Reshaping a minibinder against an HxlR family regulator

The starting design is a 73-residue minibinder that lays two helices across a mostly helical face of its target, an HxlR family transcriptional regulator from the Bacteroidota/Chlorobiota group. All structures and binding outcomes here are computational predictions, and none has been measured.

Target sequence: MKRRTESACPVRSVLNSVGSKWSILIIDILGNTESMRFNEINKTLGDISQKMLTSTLRSLEADGILSRKMYNEIPPRVEYALTQLGQELLPHIRNLIGWSQQNLESIKKNRLLFEQNH

Starting binder: SSSLSSSERRRRARRIIAILWRLFSNLFRDIIDEIVASGDGEESRRAARSLWESFQRPLRSTERSILAEADAS

The predicted pose of the binder on its target:
């Protein structure tokens, strides 16, 4: 069993990589609606921890990809929406997701067929 | 008030491209690491290399389209 105290910097790099999956999915989800609440995003993604969702939304907001909106209600409602920058990213992200899914499926299928024939 | 200059459009295009590279390079790095970890030896490394090289083509094509749009406006 490896000790992790000596690799703190490399661990942060790995965590950033995992966050990129959620950034892509959040942008795609927000592209289907005008806005969404935190809990709606969390339920739609399913697997994401609240800590990871919070940090990912903060990162996307800092990049100017999404914004927080507050509605005057009692109690107040806070929602997230794509900015103009986020809307411009969306078609490119969707095209690249589509390519990625098709090519990953092809690689996975070819390995399965190979293993069955040997 | 609403139109962007040529240099502003190019700066925005480069920002979009940088974000796409960051998001997808990190995503594919994770996917490739999974492929390599679940397999062994040369076959897994070759598959990972091929996937990464194949991904760069659509990403670079997207870059050219984004820059072309910025210059056409």
């Amino acid at each position: 069993m490896k000790r992790r105290t000596e690799s703190a910097c490399p661990v942060r790099s790995v965590l950033n990589s995992v966050g990129s999956k959620w950034s892509i999915l959040i942008i795609d989800i927000l592209g289907n609606t005008e806005s969404m609440r935190f809990n709606e995003i969390n339920k739609t993604l399913g697997d994401i921890s609240q800590k990871m969702l919070t940090s990912t939304l903060r990162s996307l907001e800092a990049d100017g990809i999404l914004s927080r909106k507050m509605y005057n209600e009692i109690p107040p409602r806070v929602e997230y929406a794509l900015t103009q920058l986020g809307q411009e990213l969306l078609p490119h992200i969707r095209n690249l997701i589509g390519w990625s899914q098709q090519n990953l499926e092809s690689i996975k299928k070819n390995r399965l067929l190979f293993e069955q024939n040997h | 008030s609403s139109s962007l200059s040529s240099s502003e459009r190019r700066r925005r295009a480069r920002r979009i491209i940088a974000i796409l590279w960051r998001l997808f390079s990190n995503l594919f790095r994770d996917i490739i690491d999974e492929i390599v970890a679940s397999g062994d030896g040369e076959e897994s490394r070759r598959a990972a290399r091929s996937l990464w090289e194949s991904f760069q083509r659509p990403l670079r094509s997207t870059e050219r389209s984004i820059l072309a749009e910025a210059d056409a406006s």

On the binder's first helix, Ile16, Ile19, Leu20 and Phe24 cover a hydrophobic strip that includes the target's Leu85, Leu89, Ile93 and Leu96. Binder Arg12 and Arg22 form salt bridges with target Glu88 and Asp63, respectively. The second helix rests against the target's His92, Trp99 and Ile107. Each mutant is built on and compared with the best design so far, the incumbent.

What does Leu20Phe/Leu27Val/Glu43Asp do to the starting design?

Prediction: It ranks far worse. The larger Phe20 reaches target Leu96, the shorter Val27 loses target Lys21, and Asp43 only grazes the target. The binder shifts, and its Phe24 leaves target Ile24 and Ile93, so the new contact may come at the expense of established packing.

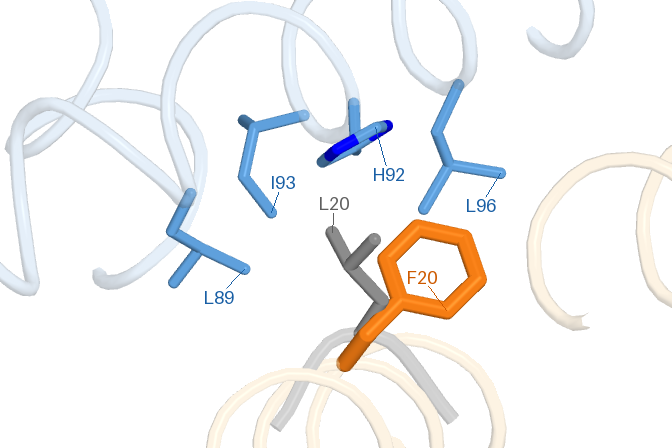
Leu20Phe beside target Leu89, His92 and Leu96, with the old side chain gray, the new one orange and target residues blue. Throughout, dashed lines are the polar contacts of just the one model drawn; only those that persist from model to model count as bonds in the text.

How does Arg12Met/Phe28Ile/Ser54Asp fare?

Prediction: This mutant comes out behind. Neutral Met12 cannot keep the salt bridge to target Glu88, and Ile28 loses the ring's contacts with target Trp99 and Ser100. Either loss could matter. Asp54 lies against target Trp99, as the serine does.

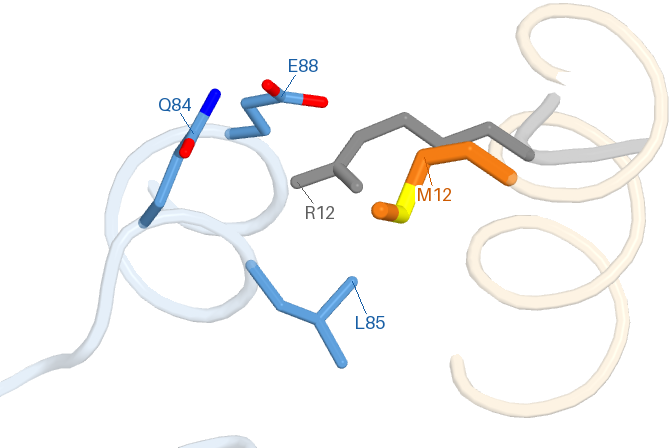
Arg12Met near target Gln84, Leu85 and Glu88.

What happens with Phe24Trp/Ser44Trp/Leu51Lys?

Prediction: It underperforms by a wide margin in silico. In a shifted pose, Trp24 trades target Ile24 and Ile93 for Trp99, while Lys51 gives up the leucine's packing against target Trp99 and Ile107. Trp44 gains target Asn110 and Arg111, apparently too little to compensate.

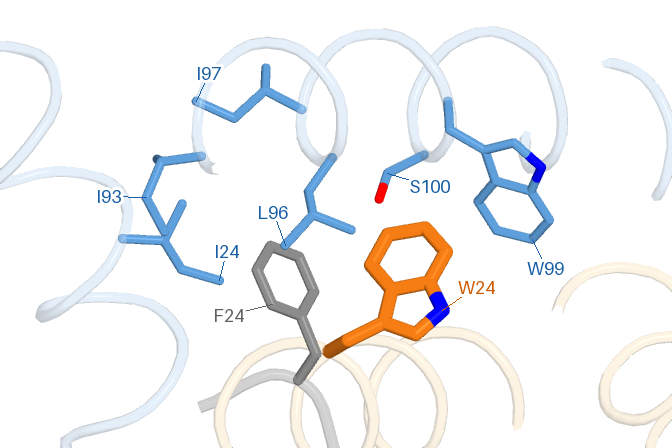
Phe24Trp among target Ile24, Ile93, Leu96 and Trp99.

Where does Ile16Gln/Ile19Val/Phe28Leu land?

Prediction: Far behind the incumbent. Gln16 hydrogen-bonds to target Glu88 and Val19 keeps its partners, but Leu28 has no lasting contact. The binder moves, separating its Leu23 from target Ile24 and its Leu51 from target Trp99. A hydrogen bond seems a poor exchange for that packing.

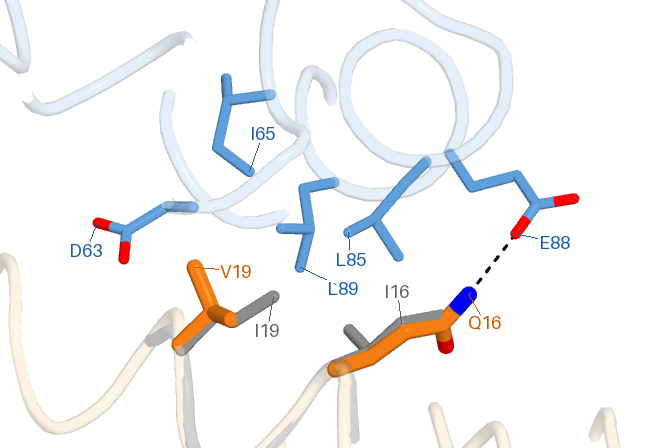
Ile16Gln/Ile19Val near target Ile65, Glu88 and Leu89, with the old binder laid onto the new pose.

How about Arg12Glu/Asp30Ala/Glu43Asp?

Prediction: These changes are expected to destabilize the complex greatly. Glu12 puts a negative charge beside target Glu88, turning a salt bridge into likely repulsion. Ala30 still touches target Ser17 and Asp43 is peripheral, so the charge reversal is the main suspect, though it is not tested alone.

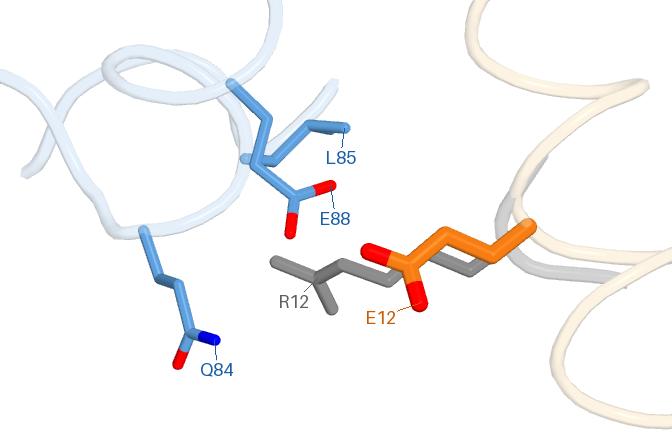
Arg12Glu beside target Gln84, Leu85 and Glu88.

What comes of Phe24Asn/Asp30Asn/Ser44Tyr?

Prediction: The mutant ranks far worse. It cannot be placed reliably on the target, so its contacts are unknown. Small, polar asparagine is plausibly a poor substitute for the ring that sits among target Ile24, Ile93 and Leu96.

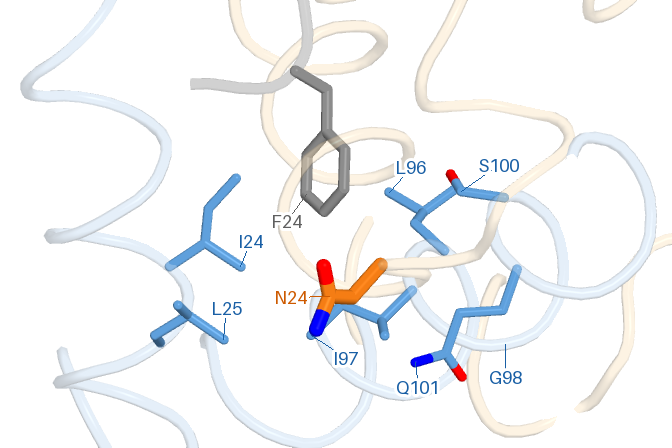
Phe24Asn laid onto the earlier design's pose, near target Ile24, Leu96 and Ile97.

How does Asn26Pro/Asp30Glu/Thr62Glu compare?

Prediction: It falls far behind. In the incumbent, binder Asn26 and Asp30 meet target Ser17, and binder Thr62 meets target His92. The mutant has no dependable binding arrangement. Proline can disrupt a helix, but no contacts are available to assign the blame.

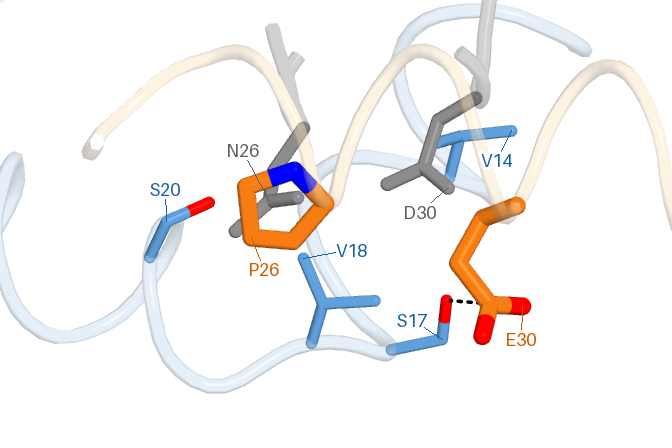
Asn26Pro/Asp30Glu near target Val14, Ser17 and Ser20.

What is the effect of Arg15Lys/Phe24Ser/Leu51Phe?

Prediction: A much worse ranking. Lys15 loses arginine's hydrogen bond to the backbone of target Asp63, Ser24 retains only target Leu96, and Phe51 exchanges target Trp99 for Asn103. The binder also shifts, perhaps because serine cannot fill the space left by its Phe24.

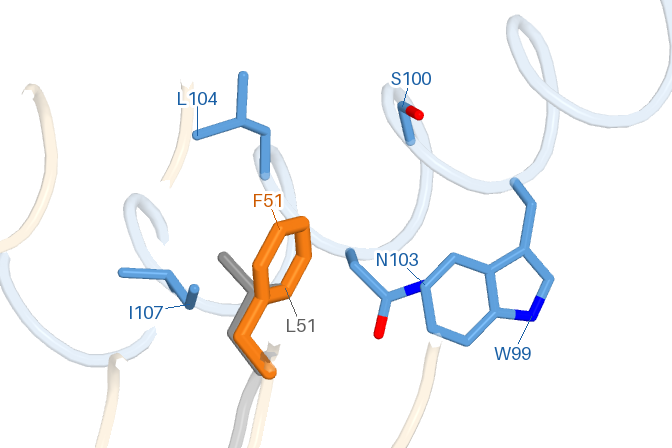
Leu51Phe among target Trp99, Asn103 and Ile107.

Where does Leu20Trp/Leu27Ser/Thr62Ser rank?

Prediction: It comes out far behind. No trustworthy pose emerges, so any explanation is tentative. Tryptophan may crowd the site by target Leu89 and His92, while Ser27 removes a hydrophobic side chain from beside target Lys21 and Ile24.

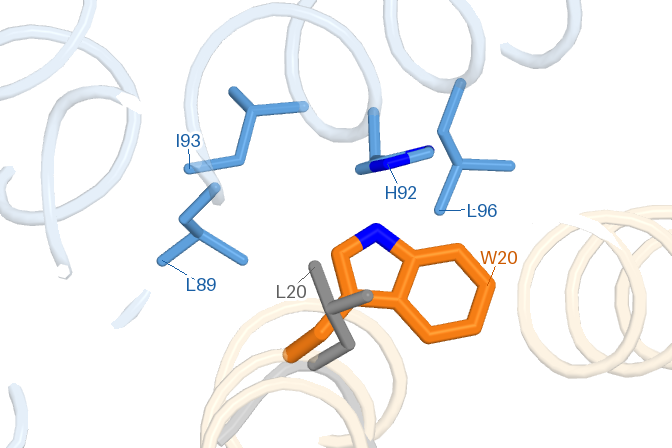
Leu20Trp beside target Leu89, His92, Ile93 and Leu96.

What follows from Ile16Leu/Ser50Arg/Pro58Ala?

Prediction: This combination underperforms in silico. Leu16 and Ala58 keep the same target partners, and Arg50 stays off the interface. The pose shifts and binder Leu51 loses target Trp99, but the contacts do not reveal which change is responsible.

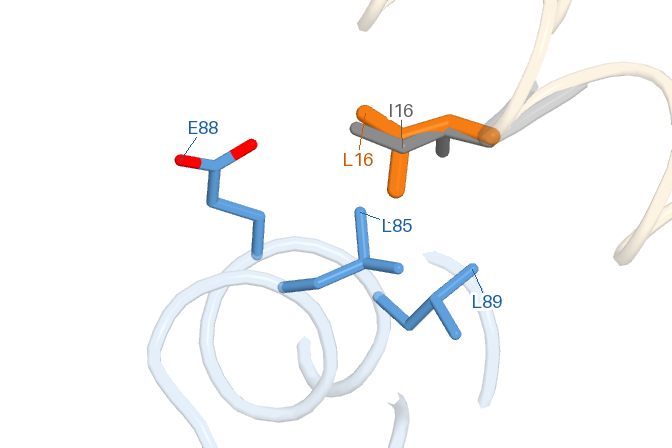
Ile16Leu near target Leu85, Glu88 and Leu89, with the old binder laid onto the new pose.

How does Phe24Lys/Phe28Tyr/Phe55Tyr perform?

Prediction: It is expected to destabilize the complex substantially. Lys24 loses target Ile24 and Ile93, and its charge probably suits this oily patch poorly. Tyr55 holds on to target Trp99, but in the altered pose Tyr28 only brushes that ring, and binder Ser54 and Pro58 leave it.

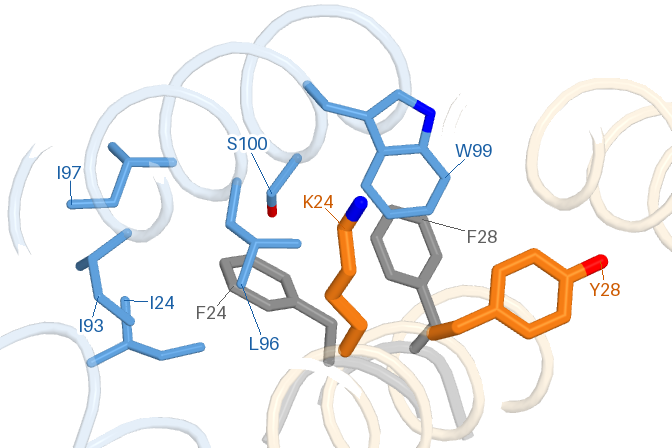
Phe24Lys/Phe28Tyr among target Ile24, Ile93, Leu96 and Trp99.

What about Ser44Arg/Thr62Gly/Ile66Thr?

Prediction: These second-helix changes rank far worse. The binder's placement is too uncertain to read contacts from. Glycine may loosen the helix, Gly62 and Thr66 offer less packing surface for target His92, and Arg44 could repel target Arg111.

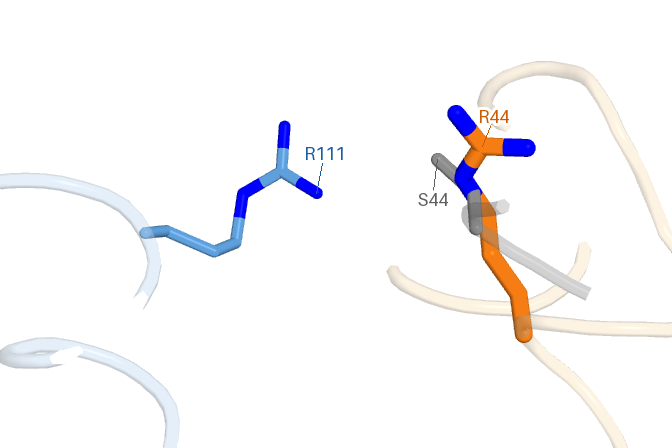
Ser44Arg laid onto the earlier design's pose, near target Arg111.

How does Ala47Glu/Pro58Ala/Thr62Glu fare?

Prediction: It ranks better and becomes the incumbent, carrying all three changes forward. Where Thr62 simply rests on target His92, the longer Glu62 hydrogen-bonds to both His92 and Asn95. Glu47 brings an unengaged position into a salt bridge with target Arg111. Ala58 stays against target Trp99 and may suit the helix better than proline. Elsewhere, binder Leu20 gains target Leu96, while binder Leu51 loses target Trp99.

The new polar contacts are a plausible explanation, but no change is isolated. Both Pro58Ala and Thr62Glu also appear in earlier losing mutants, so the accompanying changes seem to matter.

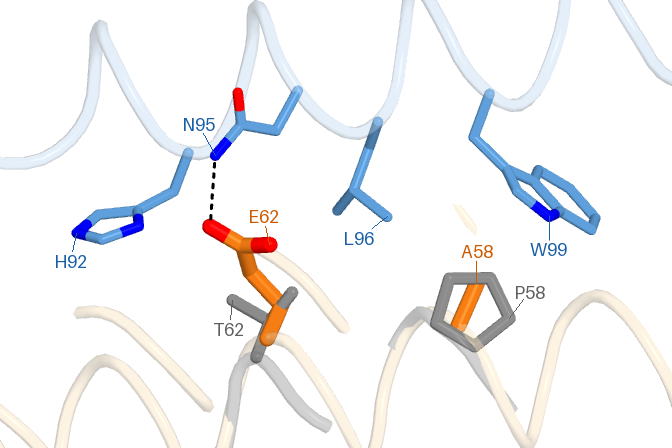
Pro58Ala/Thr62Glu beside target His92, Asn95, Leu96 and Trp99.

What does Asn26Gly/Asp30Glu/Ser44Ala do to this incumbent?

Prediction: It ranks about level and is not kept. Gly26 gives up the hydrogen bond that Asn26 now makes to target Ser20. Glu30 touches target Ser17 without aspartate's hydrogen bond, and Ala44 drops a faint contact with target Arg111. These interactions appear dispensable.

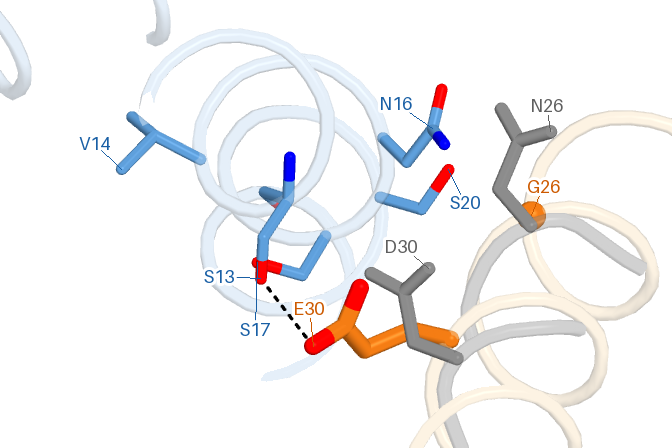
Asn26Gly/Asp30Glu near target Asn16, Ser17 and Ser20.

Where does Ser54Asp/Ser65Arg/Ile66Val land?

Prediction: It comes out ahead, and all three changes pass into the new incumbent. Asp54 still lies against target Trp99 and Val66 against target His92, which Arg65 just grazes. Binder Glu47 even loses its salt bridge, so the contacts do not explain the gain.

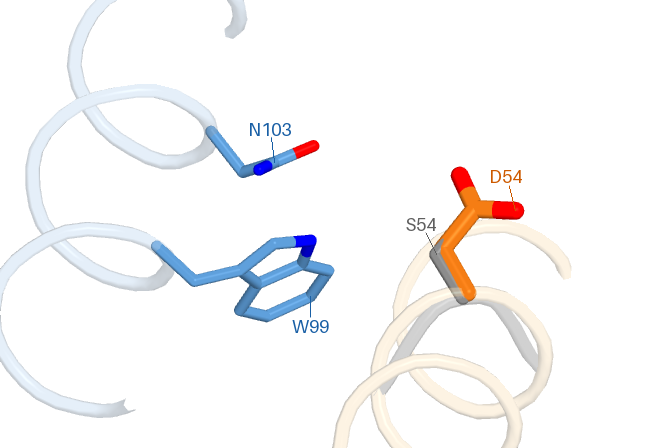
Ser54Asp beside target Trp99 and Asn103.

What happens with Arg11Ala/Ser50Arg/Glu69Ile?

Prediction: Essentially a tie, so the incumbent stays. Binder positions 11 and 50 make no lasting contact before or after, and position 69 only skims target His92. Their marginal roles may explain the tie, although some contacts elsewhere rearrange, with binder Leu20 leaving target Leu96.

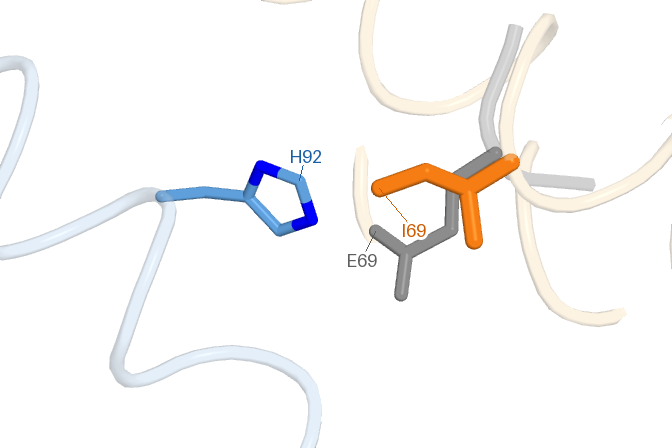
Glu69Ile near target His92.

How does Ser5Thr/Arg15Gln/Asn26Pro compare?

Prediction: It performs about the same in silico and is not adopted. Thr5 sits in a loop off the interface. Gln15 keeps target Leu85 but loses the hydrogen bond to target Asp63, and Pro26 loses the one to target Ser20. Proline is tolerated here, which cautions against blaming it alone for the earlier Asn26Pro mutant's result.

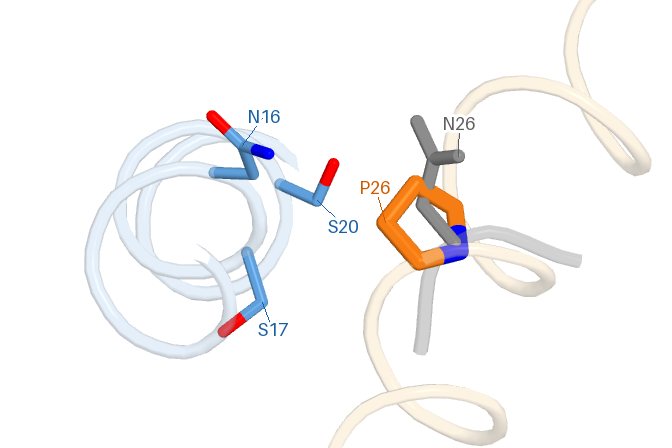
Asn26Pro near target Asn16, Ser17 and Ser20.

The best design overall carries Ala47Glu/Ser54Asp/Pro58Ala/Thr62Glu/Ser65Arg/Ile66Val, all on the second helix. It ranks far better than the start, and its interface is predicted with confidence.

Final binder: SSSLSSSERRRRARRIIAILWRLFSNLFRDIIDEIVASGDGEESRREARSLWEDFQRALRSEERRVLAEADAS

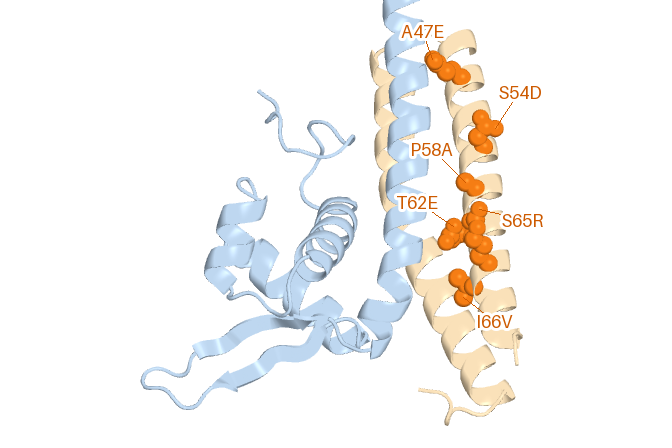
The final complex, with the target pale blue, the binder pale orange and side chains that differ from the start as orange spheres.

Against this target, the predictions favor a hydrophobic first helix, with binder Ile16, Ile19, Leu20, Leu23 and Leu27 surrounding Phe24. That ring meets target Ile24, Ile93, Leu96 and Ile97, while binder Phe28 covers target Trp99 and Ser100. Every mutant replacing either ring ranks lower, though always with other changes present. Arginines at binder positions 12 and 22 complement target Glu88 and Asp63, whereas the hydrogen bonds from positions 15, 26 and 30 look optional.

On the second helix, the favored design has Leu51 against target Ile107, Asp54, Phe55 and Ala58 around target Trp99, and Val66 against target His92. Glutamate at position 62 supplies a polar side chain long enough to reach both target His92 and Asn95. The changes to avoid, judging from these combined mutants, are bulky aromatics at binder position 20, polar or oversized residues at 24, smaller ones at 27 and 28, and a negative charge at 12.